# Mutating an antibody Fv against the Smc hinge domain

The target is the SMC hinge domain of chromosome partition protein Smc from Rhodopirellula baltica.

Target sequence: KDLVGIVADCFSVDRQVAPLIDAALGPRSQYVIVRGGSVSDAISRGDIKIGTRVGIIRLDELPNRRPGDKIRLDGLAGVIGRADKMIDCEVELEPLVRHLLGNTWLVDTLATAIG

Starting Fv, numbered sequentially along each chain: VH: QVQLVQSGAEVKKPGASVKVSCKAFGYTFTDGNIHWVRQAPGQGLEWVGWINPENGNTNYAQKFQGRVTMTRDTSISTAYMELSRLRSDDTAVYYCARLRTLDGKGAIWGQGTMVTVSS VL: DIQMTQSPSSVSASVGDRVTIACRASESIRLFLNWYQQRPGKAPQLLIYAADLLLSGVPSRFSGSGSGTDFTLTINSLQPEDFATYYCQQLLSSPKTFGGGTKLEIK

All structures and binding outcomes here are computed predictions, not laboratory measurements.

## Trial 1: light-chain K96Y

Light-chain Lys96, in CDR-L3, sits near another positive side chain, target Arg35. What happens when it becomes tyrosine?

Result: Computed binding goes down sharply, and the starting Fv remains the parent sequence. The mutant cannot be placed reliably on the target, so contacts offer no explanation. The ring may be too bulky here.

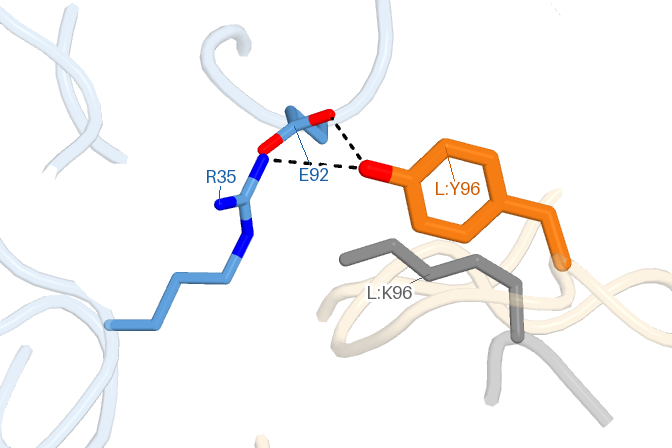
Light-chain K96Y, with the old side chain gray, the new one orange, and target Arg35 and Glu92 blue. Dashes in these pictures mark polar contacts in a single prediction; a bond that most other predictions lack is treated as absent in the text.

## Trial 2: light-chain L91Y

Light-chain Leu91, in CDR-L3, rests against target Glu92 while its backbone hydrogen-bonds to target Arg35. How does tyrosine fare here?

Result: The mutation is predicted to be highly damaging and is dropped. No dependable binding pose emerges, perhaps because the ring does not fit leucine's space.

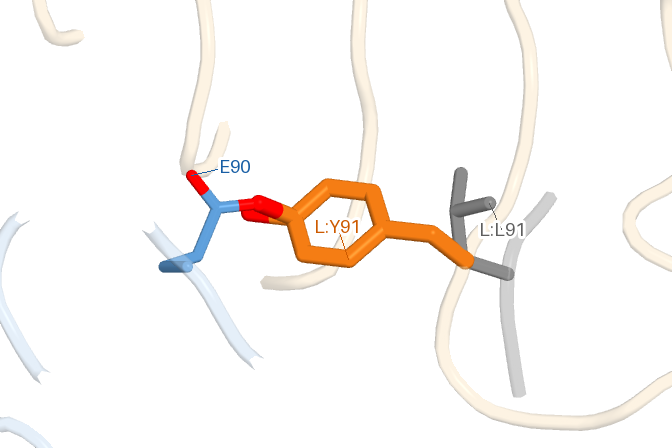
Light-chain L91Y and target Glu90, with the old binder superposed on the new pose.

## Trial 3: heavy-chain L102K

Heavy-chain Leu102, in CDR-H3, meets target Asp88 through packing and a backbone hydrogen bond. What does lysine do in its place?

Result: Computed binding goes up, and L102K enters the parent sequence. Lysine keeps both contacts, while light-chain Asp52 gains contact with target Arg66. A positive charge plausibly suits this acidic stretch of the target, although the lysine forms no salt bridge in this model.

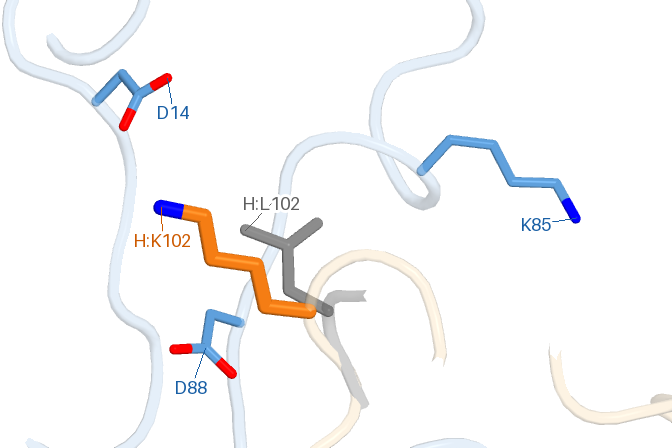
Heavy-chain L102K with target Asp14, Lys85 and Asp88.

## Trial 4: light-chain L91H

What if light-chain Leu91, which touches target Glu92 and Arg35, becomes histidine?

Result: Histidine is predicted to be deleterious, so leucine stays. The ring still lies against Glu92, but the backbones of light-chain residues 91 and 92 lose their hydrogen bonds to Arg35. Together with L91Y, this suggests that rings disturb the seating of the loop.

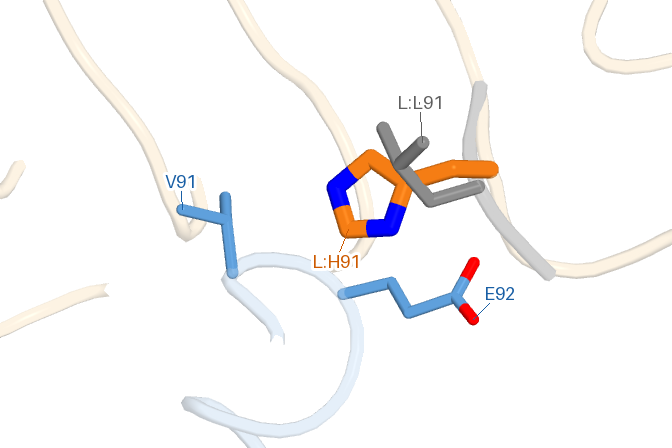
Light-chain L91H with target Val91 and Glu92.

## Trial 5: heavy-chain E54K

Heavy-chain Glu54, in CDR-H2, has no consistent contact with the target. Does reversing its charge with lysine matter?

Result: The mutation is predicted to be beneficial and joins L102K in the parent sequence. Lysine also lacks a steady partner. Light-chain Arg30 gains a hydrogen bond to the target Glu61 backbone, while heavy-chain Lys102 loses its backbone bond to target Asp88. These shifts hardly explain the gain, which may reflect longer-range attraction to the acidic site.

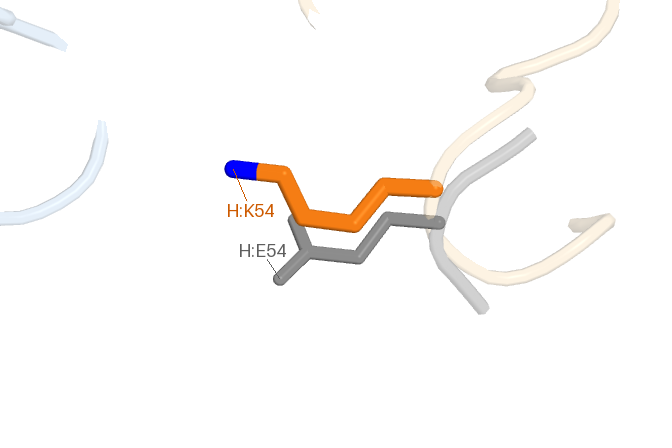
Heavy-chain E54K, with no target residue near enough to draw.

## Trial 6: heavy-chain D31N

Heavy-chain Asp31, in CDR-H1, makes no lasting target contact. What follows from removing its charge with asparagine?

Result: The change is predicted to be neutral and is not kept. Asparagine hydrogen-bonds to target Asp88, but losses elsewhere, including the bond from light-chain Leu91 to target Arg35, may offset this.

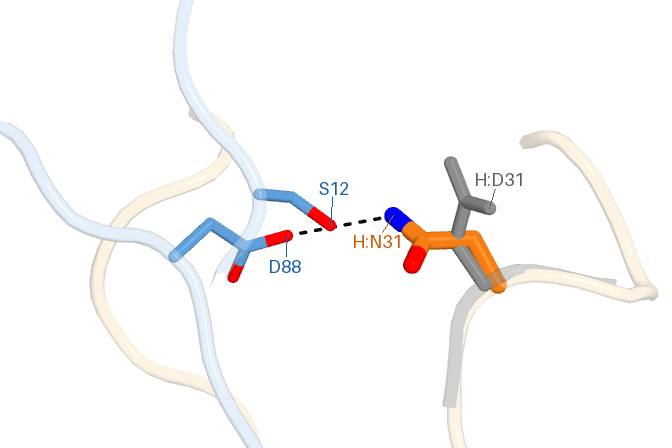
Heavy-chain D31N with target Ser12 and Asp88.

## Trial 7: heavy-chain N33K

Heavy-chain Asn33, in CDR-H1, lies against target Glu90 and hydrogen-bonds to it through its own backbone. How does lysine compare?

Result: Computed binding probably goes down, and the parent sequence stands. Lysine retains the Glu90 contacts and adds a salt bridge to target Glu92. It also approaches target Arg35, whose repulsion may outweigh that bridge.

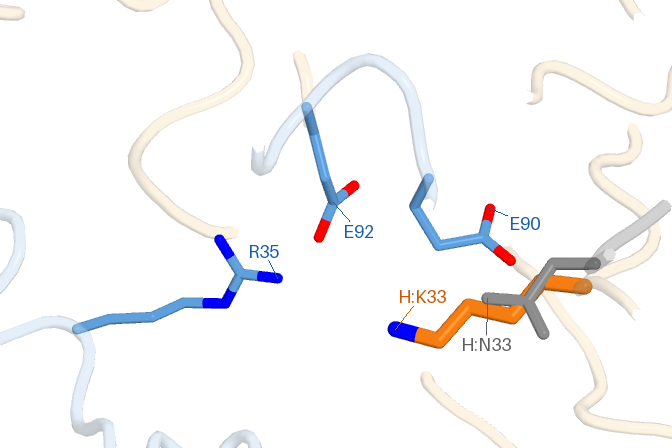
Heavy-chain N33K with target Arg35, Glu90 and Glu92.

## Trial 8: light-chain L31S

In the parent sequence, light-chain Leu31 of CDR-L1 nestles against target Asn64, Arg66 and Pro95. What is the effect of serine?

Result: Serine is predicted to be strongly deleterious and is rejected. It touches only Pro95, and the salt bridge between light-chain Asp52 and target Arg66 disappears. Leucine's bulk likely helps seat this target loop against the light chain.

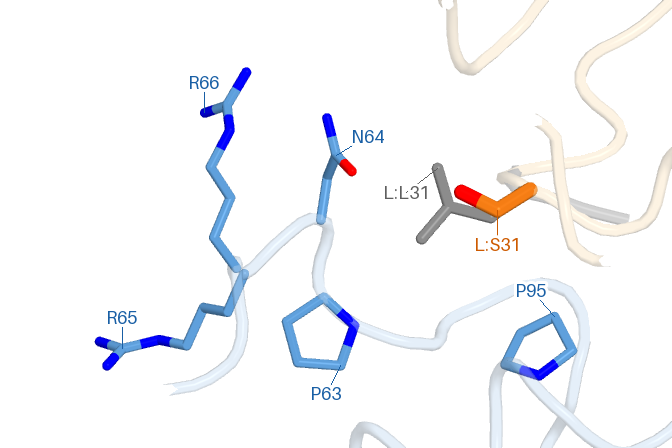
Light-chain L31S with target Pro63, Asn64, Arg65, Arg66 and Pro95.

## Trial 9: light-chain F32H

Light-chain Phe32, in CDR-L1, sits among target Leu59, Leu62, Glu92 and Pro95. What happens with a histidine ring instead?

Result: Computed binding goes far down, so phenylalanine is retained. The pose is too uncertain to read contacts from, but a smaller, polar ring is presumably a poor match for this largely hydrophobic patch.

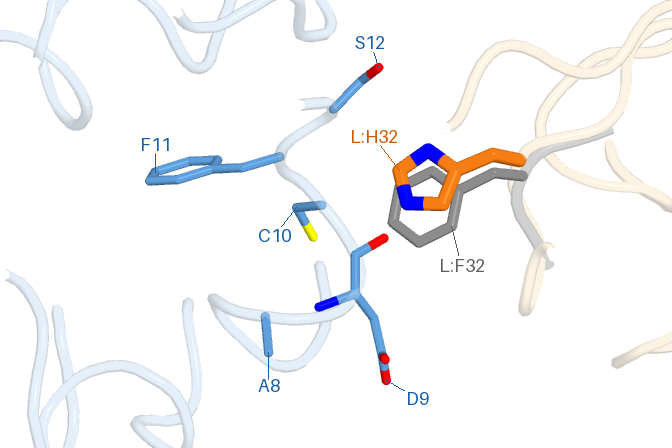
Light-chain F32H and target residues Ala8 through Ser12, with the old binder superposed on the new pose.

## Trial 10: heavy-chain R100H

Heavy-chain Arg100, in CDR-H3, forms salt bridges with target Asp88 and Glu90, hydrogen-bonds to target Ser12 and touches target Cys89. How does histidine perform here?

Result: The mutation is predicted to be severely damaging and is discarded. Histidine hydrogen-bonds to both acids and to the Cys89 backbone, but the salt bridges and the Ser12 bond vanish. A shorter, mostly uncharged side chain apparently cannot replace arginine.

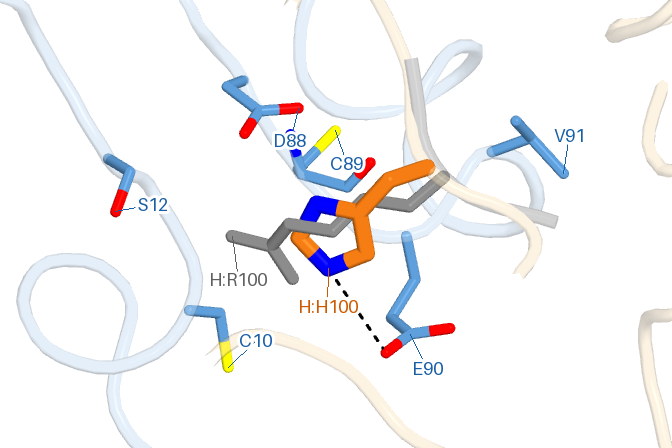
Heavy-chain R100H with target residues including Ser12, Asp88, Cys89 and Glu90.

## Trial 11: heavy-chain R100N

What if heavy-chain Arg100, paired with target Asp88 and Glu90, becomes asparagine?

Result: Computed binding goes down steeply, leaving the parent sequence unchanged. Asparagine only grazes the target from Asp88 to Val91, which again suggests a need for reach and positive charge.

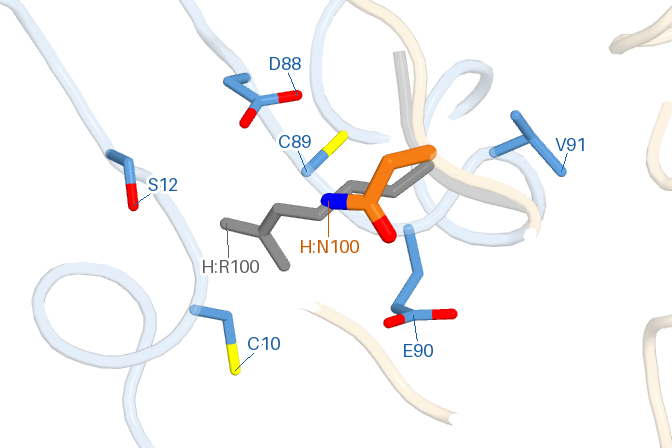
Heavy-chain R100N with target residues including Asp88, Cys89, Glu90 and Val91.

## Trial 12: light-chain K96P

Light-chain Lys96 still lies near target Arg35 and now forms a salt bridge with target Glu92. What does proline do here?

Result: Proline is predicted to be slightly advantageous, and K96P enters the parent sequence. It has no steady target contact. Relief of the Arg35 repulsion may just outweigh the lost bridge. Tyrosine removes the charge too, so proline's compactness or its effect on loop shape likely matters.

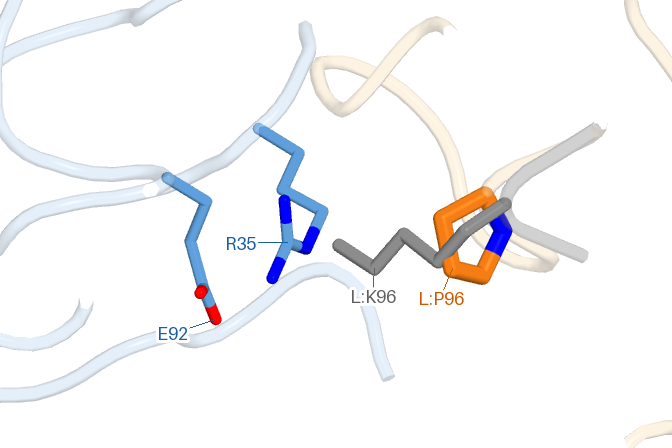
Light-chain K96P with target Arg35 and Glu92.

## Trial 13: heavy-chain D103K

Heavy-chain Asp103, in CDR-H3, touches target Asp88 and makes a backbone hydrogen bond to it, bringing like charges together. What comes of switching to lysine?

Result: Computed binding stays about level, and the mutation is not adopted. Lysine finds no consistent partner, and heavy-chain Lys102 loses contact with target Asp84 and Lys85. Lost contacts may cancel the relief from repulsion.

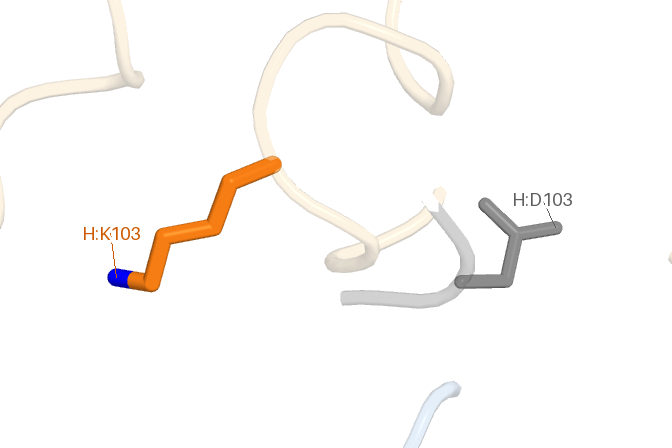
Heavy-chain D103K, with the old binder superposed on the new pose and no target residue near enough to draw.

## Trial 14: light-chain Y49H

Light-chain Tyr49, a framework residue, leans on target Val91 and Glu94. How does histidine compare?

Result: The mutation is predicted to be tolerated, without a gain, so tyrosine stays. Histidine keeps only the Glu94 contact, while heavy-chain His35 gains a hydrogen bond to target Glu90. Tyrosine's contact with Val91 seems dispensable or readily compensated.

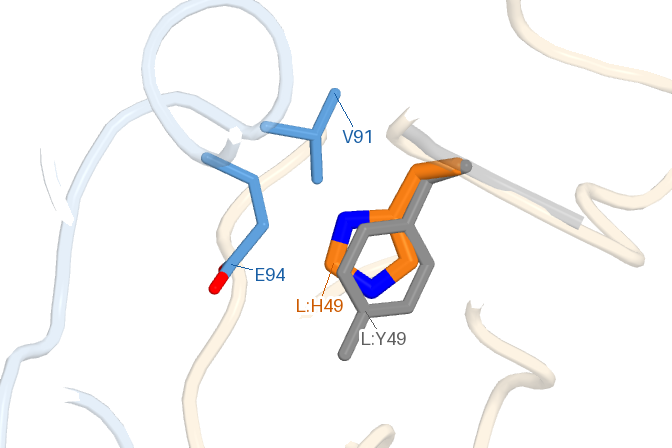
Light-chain Y49H with target Val91 and Glu94.

## Trial 15: heavy-chain R100H

With light-chain K96P in the parent sequence, heavy-chain Arg100 still pairs with target Asp88 and Glu90 but no longer bonds to target Ser12. How does histidine fare in this background?

Result: It is predicted to be deleterious, and arginine stays. Hydrogen bonds again replace the salt bridges. With the Ser12 bond already absent, lost charge pairing is the likelier cause.

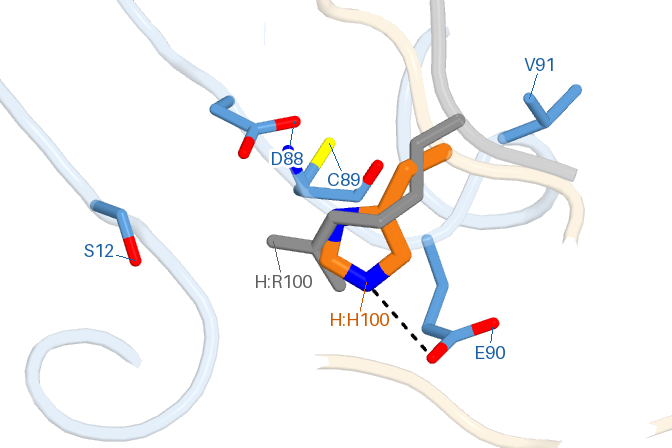
Heavy-chain R100H with target Ser12, Asp88, Cys89, Glu90 and Val91.

## Heavy-chain E54K and L102K with light-chain K96P

The best design carries these three mutations. Its computed binding is far above that of the starting Fv, and its interface is predicted with moderate confidence.

Final sequence: VH: QVQLVQSGAEVKKPGASVKVSCKAFGYTFTDGNIHWVRQAPGQGLEWVGWINPKNGNTNYAQKFQGRVTMTRDTSISTAYMELSRLRSDDTAVYYCARLRTKDGKGAIWGQGTMVTVSS VL: DIQMTQSPSSVSASVGDRVTIACRASESIRLFLNWYQQRPGKAPQLLIYAADLLLSGVPSRFSGSGSGTDFTLTINSLQPEDFATYYCQQLLSSPPTFGGGTKLEIK

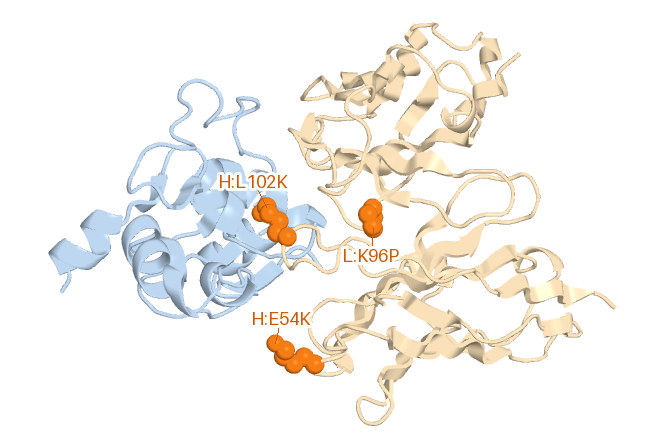
The final complex, with the target pale blue, the binder pale orange and the mutated side chains as orange spheres.

## What this target wants from a binder

The predictions favor long, positive heavy-chain side chains facing the target's acids. Heavy-chain Arg100 pairs with target Asp88 and Glu90, and in the final model heavy-chain Lys102 pairs with target Glu94. Lysine is also favored at heavy-chain position 54, without direct contact.

On the light chain, they favor hydrophobic packing: Phe32 against target Leu59, Leu62 and Pro95, Leu31 against target Asn64, Arg66 and Pro95, and Leu91 against target Glu92. Near target Arg35, compact, uncharged proline is slightly preferred at light-chain position 96.

The predictions argue against shorter, uncharged residues at heavy-chain position 100, smaller polar ones at light-chain positions 31 and 32, and aromatic rings at light-chain positions 91 and 96. Added positive charge is favored only in some places: lysine brings no predicted gain at heavy-chain position 103 and is probably damaging at heavy-chain position 33, close to target Arg35.